Interviewer: The target is a nuclease from Oxynema, possibly just one domain of it: MSDLSLNEIVDQLRELTRDLYWFSESDYAWEVRILPEATIAPETVRQQSQKPANAEIETVEFDPFFQRAVEEKDWYGDRERETVGRYRQLVQFLQENLHDLIVYRVGAIEVEIFVFGKTKTGEVVGLNTISVET

The starting binder is a nanobody: QVQLVESGGGSVQAGGSLRLSCAASGSIASFFRVGWYRQAPGKQRELVAAIYINGILDYADFVKGRFTISRDNAKNTVYLQMNSLKPEDTAVYYCKAIRLYRGDSLEVYEYWGQGTQVTVSS

How does it sit?

Designer: Every structure and outcome here is a computational prediction, not an assay result. Numbering is sequential along each chain, without an antibody scheme. The binder's Arg33 and Lys96 form salt bridges with target Glu123. CDR2 lies along the target's Pro36 to Ala38 loop, while CDR3 covers target Ile34 and the helix carrying Leu6 to Arg14.

Interviewer: Binder Glu110 hydrogen-bonds to target Ser5 and the backbone of Leu6 and Asn7. Does E110V make it bind better?

Designer: No, predicted binding is far worse, with no reliable pose. This design probably depends on those bonds at the start of the helix.

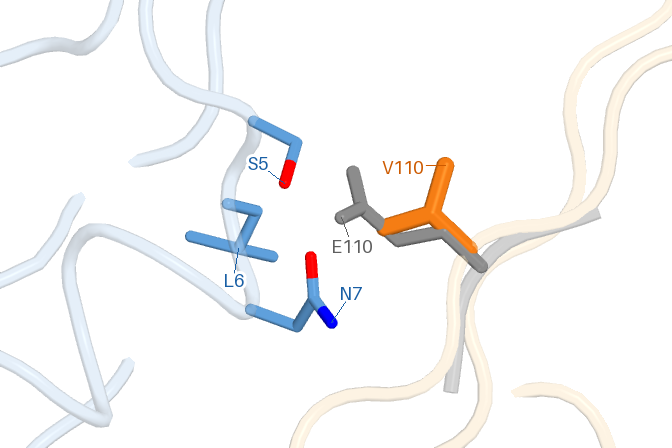
E110V overlaid on the earlier pose, with the old side chain gray, the new one orange, and target Ser5, Leu6 and Asn7 blue. Dashes in these pictures mark polar contacts in a single prediction; only those that persist from model to model count as bonds in the text.

Interviewer: Binder Tyr52 rests on target Pro36 and Glu37, and Lys96 bonds to target Thr121 and Glu123. How do Y52F, K96Y and E110M together change affinity?

Designer: They are predicted to lower it sharply, leaving no clear placement. Losing a salt bridge along with Glu110's bonds may explain it, but no substitution is isolated.

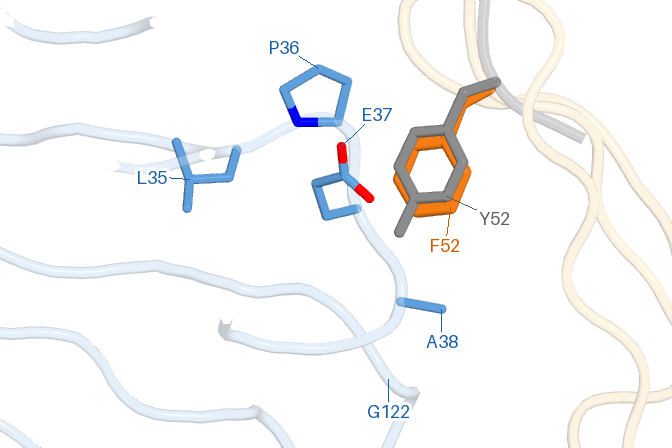
Y52F beside target Leu35 to Ala38.

Interviewer: Binder Ser105 touches target Arg14. Does the S105I variant show enhanced affinity over the start?

Designer: Yes, modelled affinity is enhanced. Isoleucine also lies against Arg14, probably offering its hydrocarbon stretch more surface, and binder Asn54 gains packing against target Pro36. This becomes the reference, the design that later variants build on and are compared with.

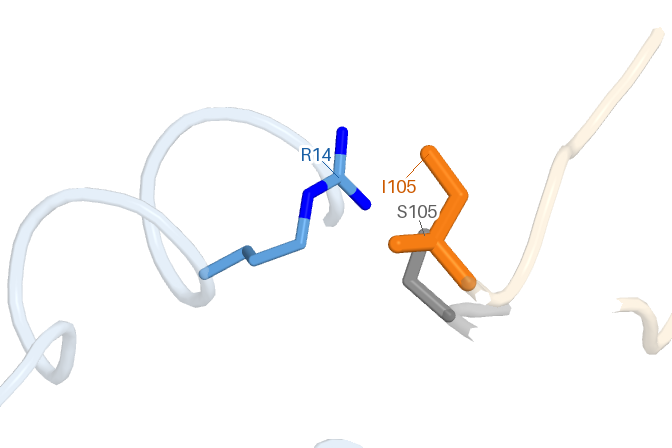
S105I beside target Arg14.

Interviewer: Binder Leu106 nestles against target Val10 and Ile34, its backbone bonded to Arg14. Does L106D reduce affinity?

Designer: Yes, computed affinity decreases. The backbone bond survives, but the nonpolar contacts go, and binder Val108 loses target Val10. A carboxylate probably suits this greasy patch poorly.

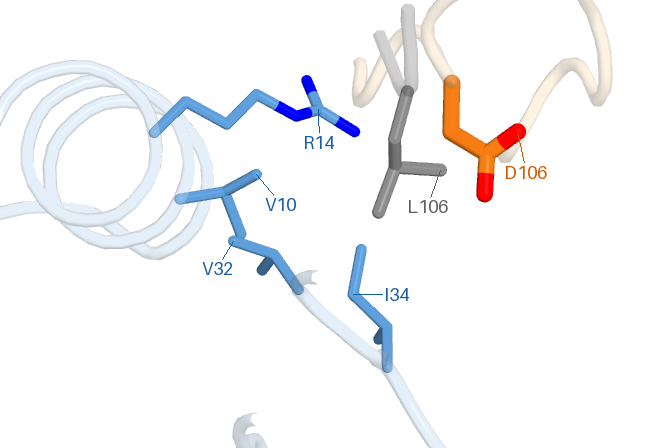
L106D among target Val10, Arg14, Val32 and Ile34.

Interviewer: In the reference, binder Tyr52 also hydrogen-bonds to target Glu37's backbone. Would Y52I be worth keeping?

Designer: No, predicted binding declines. Isoleucine touches target Pro36, Glu37 and Ala38 without that bond, and its branched shape may fit the loop less well than a flat ring.

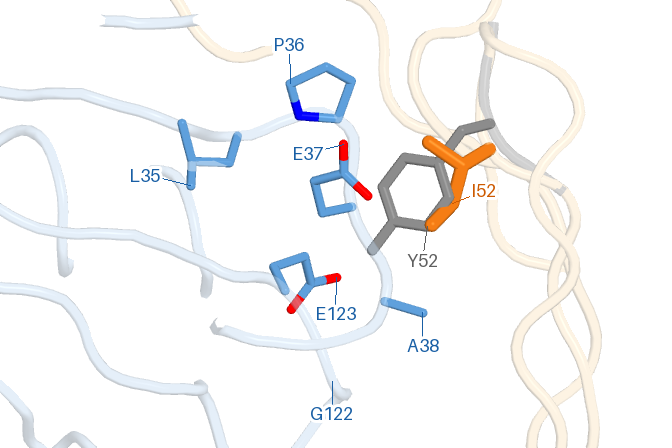
Y52I beside target Leu35 to Ala38.

Interviewer: Binder Ile56 only grazes the target loop where Tyr52 rests, and Ile105 meets target Arg14. After Y52F, I56R and I105R, how well does it bind?

Designer: Far less well, by prediction, and without a dependable pose. Placing arginine beside target Arg14 could cause repulsion, though the substitutions cannot be separated.

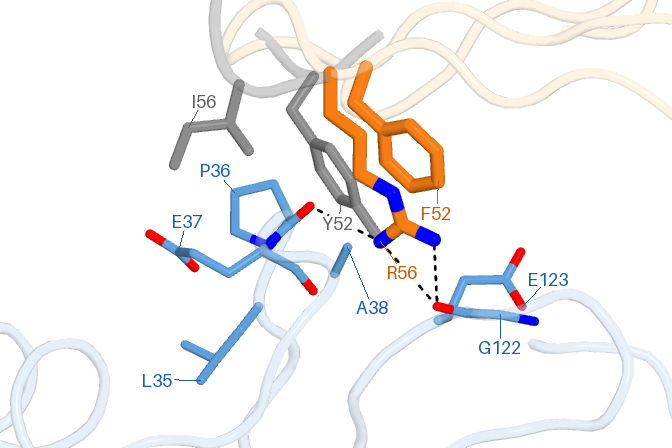
Y52F and I56R near target Leu35 to Ala38.

Interviewer: Y52A removes the binder's ring from target Pro36 and Glu37. Does it bind better?

Designer: No, it is predicted to bind worse. Alanine keeps only Pro36. New hydrogen bonds to the target appear elsewhere, but binder Arg33 loses target Thr121 and Glu123, suggesting that bulk at position 52 helps position it.

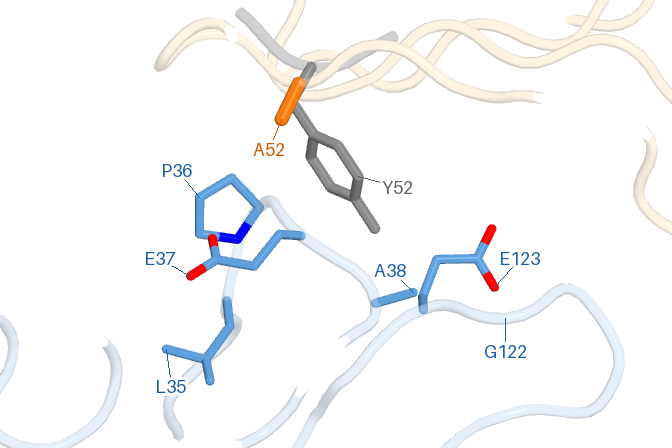
Y52A with target Pro36, Glu37 and Glu123.

Interviewer: Binder Arg33 bonds to target Thr121's backbone and pairs with Glu123. How does R33H change affinity?

Designer: It lowers computed affinity greatly. Histidine merely brushes Glu123, and is probably too short and too seldom charged to replace arginine.

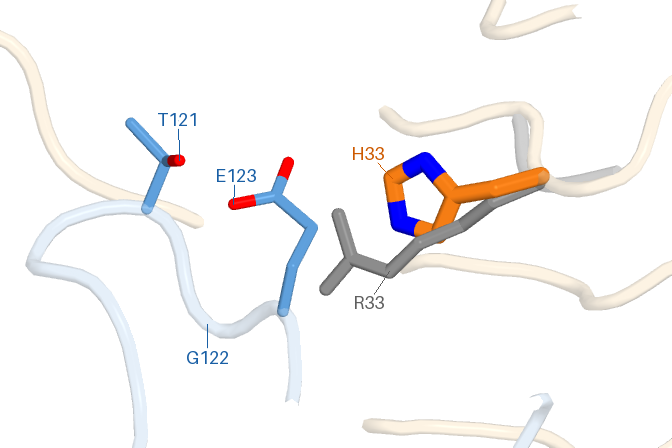
R33H beside target Thr121, Gly122 and Glu123.

Interviewer: Back at binder Tyr52, against target Pro36 and Glu37, does Y52S show enhanced affinity over the reference?

Designer: No, modelled affinity is diminished. Serine touches Pro36 and bonds to its backbone, but binder Arg33 loses its partners as it does with alanine, again pointing to a need for bulk.

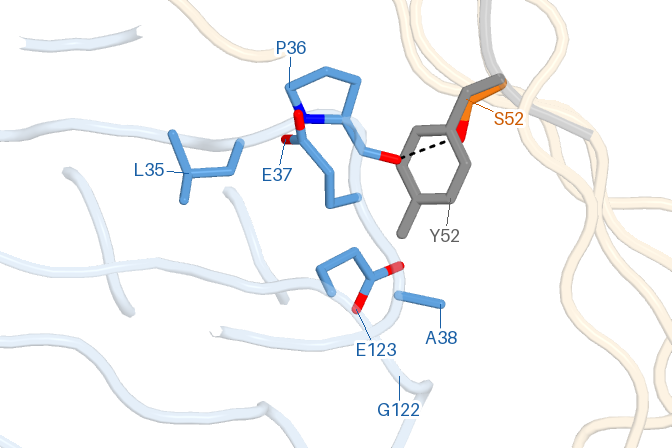
Y52S with target Pro36, Glu37 and Glu123.

Interviewer: Binder Leu57 skims target Ala38, while Tyr52 covers the loop and Ile105 meets target Arg14. Do Y52S, L57W and I105P reduce affinity?

Designer: Yes, predicted affinity falls steeply. Serine again bonds to target Pro36, and binder Arg33 loses its partners. Tryptophan finds no lasting contact, while proline still touches Arg14. The contacts don't explain the drop beyond Y52S alone.

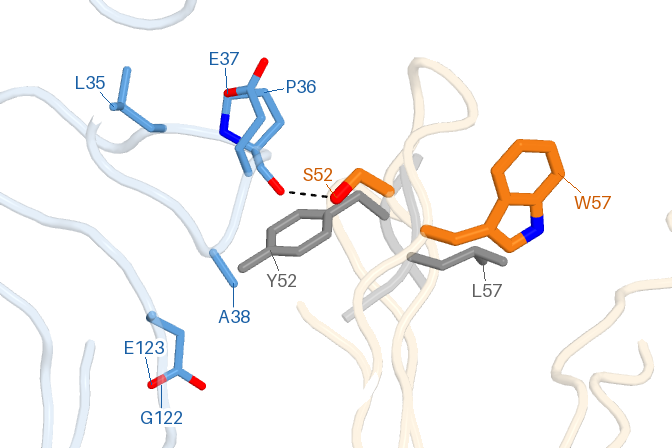
Y52S and L57W near target Leu35 to Ala38.

Interviewer: Binder Ile56 hardly reaches target Pro36, Glu37 and Ala38. Would I56H be worth keeping?

Designer: Yes, predicted binding improves, making this the reference. Histidine settles against Glu37, where a polar ring plausibly suits the acidic neighbor. The gain comes although binder Tyr52 loses its hydrogen bond and Asn54 its packing against target Pro36.

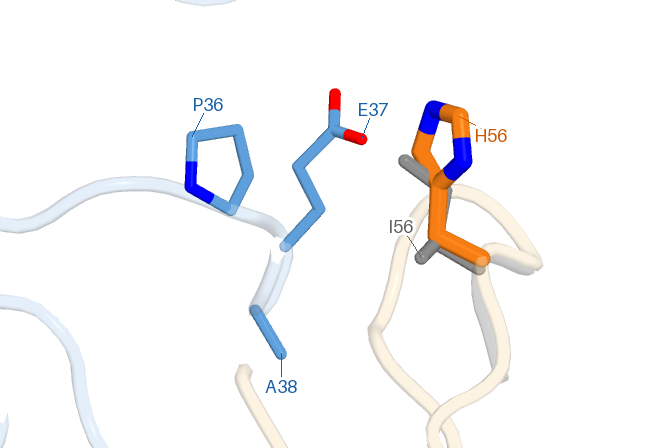
I56H beside target Pro36, Glu37 and Ala38.

Interviewer: Binder Glu110 still bonds to target Ser5, Leu6 and Asn7. After E110V on this reference, how well does it bind?

Designer: Much less well in the predictions, again with no trustworthy pose. Those bonds apparently still matter.

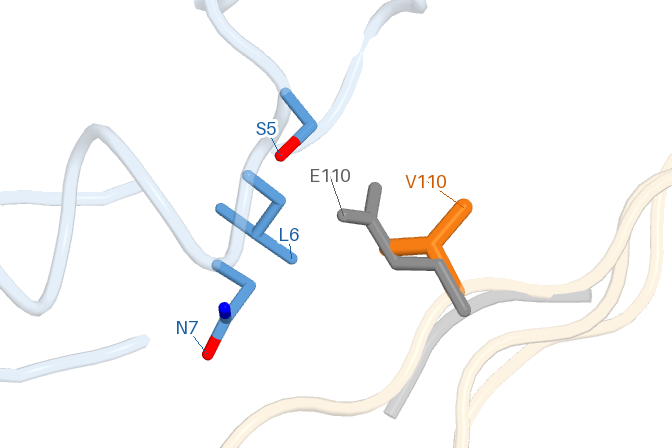
E110V overlaid on the earlier pose, beside target Ser5, Leu6 and Asn7.

Interviewer: Binder Leu100 touches target Ile34, binder Tyr101 has no consistent contact, and Glu110 holds the start of the target helix. Do L100V, Y101F and E110V together make it bind better?

Designer: Yes, predicted binding goes up, and all three enter the reference. Val100 keeps target Ile34, Phe101 remains without a regular partner, Val110 meets target Asn7, and binder Leu106 gains target Val32.

Since E110V alone does badly, one or both companions presumably change its effect. Perhaps CDR3 settles differently, so that removing a negative charge near target Glu123 pays off, but the contacts don't establish that.

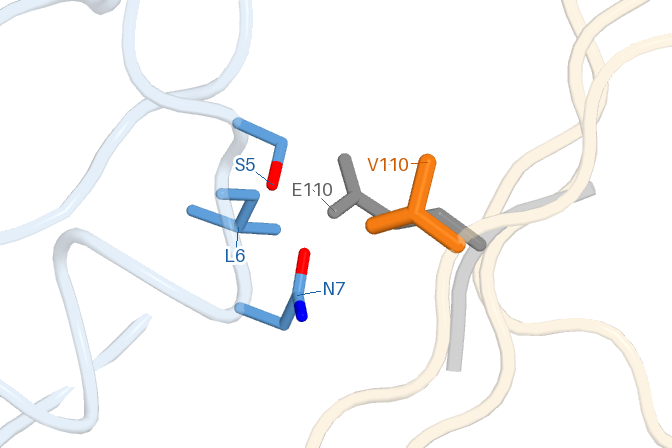
E110V beside target Ser5, Leu6 and Asn7.

Interviewer: Binder His56 leans on target Glu37. How does H56L change affinity?

Designer: It is expected to lower it. Leucine still touches Glu37, and binder Tyr52 regains its hydrogen bond there. With both leucine and isoleucine trailing histidine, polarity or ring shape seems to matter more than that bond.

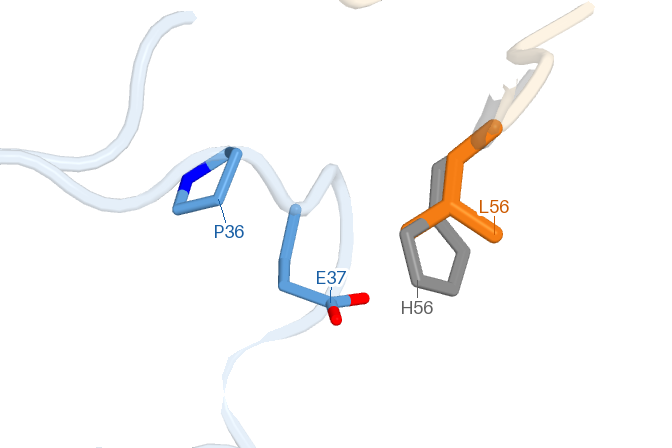
H56L beside target Pro36 and Glu37.

Interviewer: Binder Phe32 covers target Ile34 to Pro36, Lys96 bonds to target Thr121 and Glu123, and Ile98 touches target Leu6 and Glu123. Does the F32V, K96L, I98V variant show enhanced affinity?

Designer: No, computed affinity is greatly diminished, and no convincing pose emerges. Shrinking two nonpolar side chains while deleting a salt bridge probably removes too much, though each one's share is unknown.

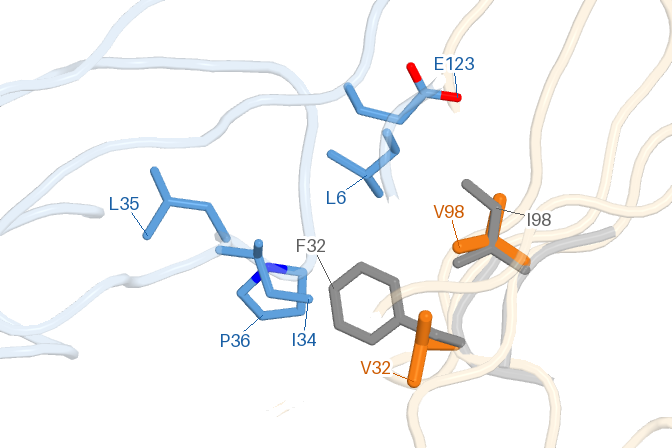
F32V and I98V overlaid on the earlier pose, with target Leu6, Ile34 to Pro36 and Glu123.

Interviewer: Binder Val110 sits against target Asn7. Does V110Q reduce affinity?

Designer: Yes, modelled affinity decreases. Glutamine touches target Ser5 and bonds to Leu6's backbone, but neither it nor binder Val108 packs against Asn7. In this setting, that packing may be worth more than the hydrogen bond.

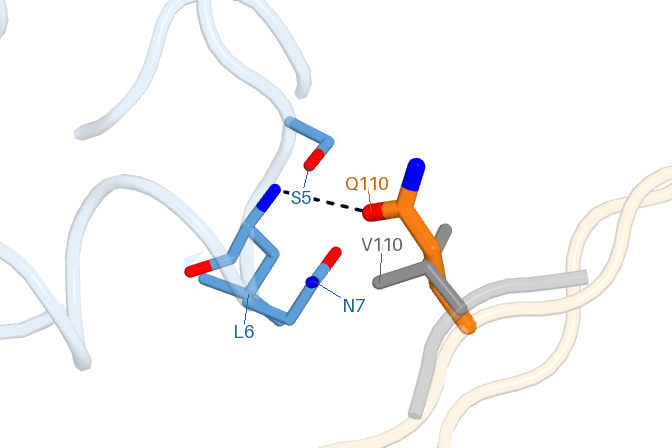
V110Q beside target Ser5, Leu6 and Asn7.

Interviewer: Binder Val100 contacts target Ile34. Would V100F be worth keeping?

Designer: No, predicted binding declines sharply, and the placement becomes uncertain. The ring is probably too large for a space that accepts valine or leucine.

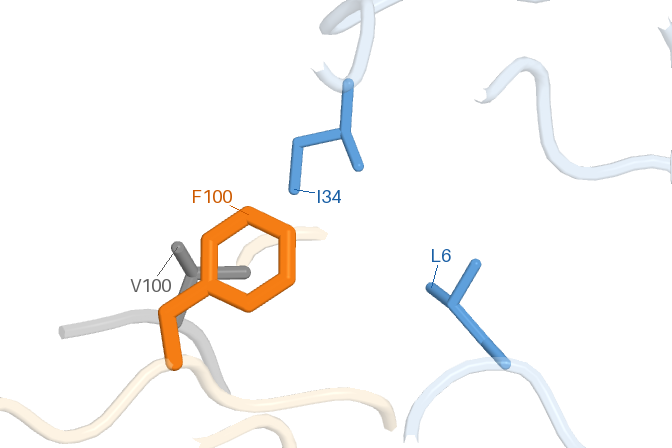
V100F overlaid on the earlier pose, near target Leu6 and Ile34.

Interviewer: Which design comes out best overall?

Designer: The one carrying I56H, L100V, Y101F, S105I and E110V. It has a confidently modelled interface and is predicted to bind far better than the start: QVQLVESGGGSVQAGGSLRLSCAASGSIASFFRVGWYRQAPGKQRELVAAIYINGHLDYADFVKGRFTISRDNAKNTVYLQMNSLKPEDTAVYYCKAIRVFRGDILEVYVYWGQGTQVTVSS

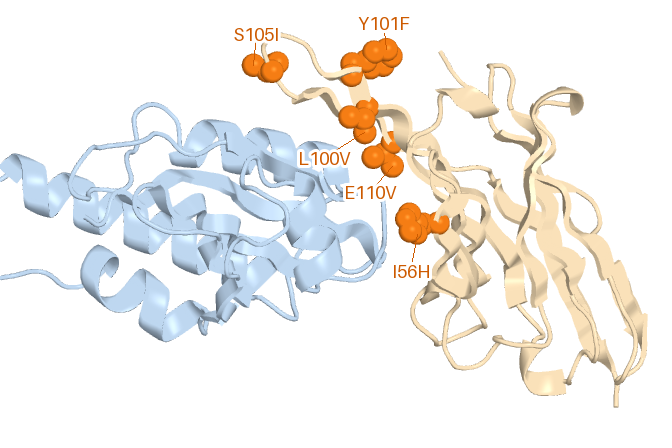
The final complex, with the target pale blue, the binder pale orange and the changed side chains as orange spheres.

Interviewer: What does this target want from a binder?

Designer: The predictions favor long, positive side chains facing target Thr121 and Glu123: binder Arg33 and probably Lys96, which changes only alongside other residues. Along the target's Ile34 to Ala38 stretch, they favor rings, namely binder Tyr52, the polar His56 and, less certainly, Phe32. Against the target's helix and neighboring strand, they favor aliphatic residues in CDR3, notably Val100, Ile105 and Leu106.

Binder position 110 depends on context, preferring hydrogen-bonding glutamate with Leu100 and Tyr101, but doing well as valine with Val100 and Phe101. Elsewhere in the binder, the predictions argue against shortening Arg33, removing the ring at 52, putting an acid at 106 or crowding position 100 with an aromatic side chain.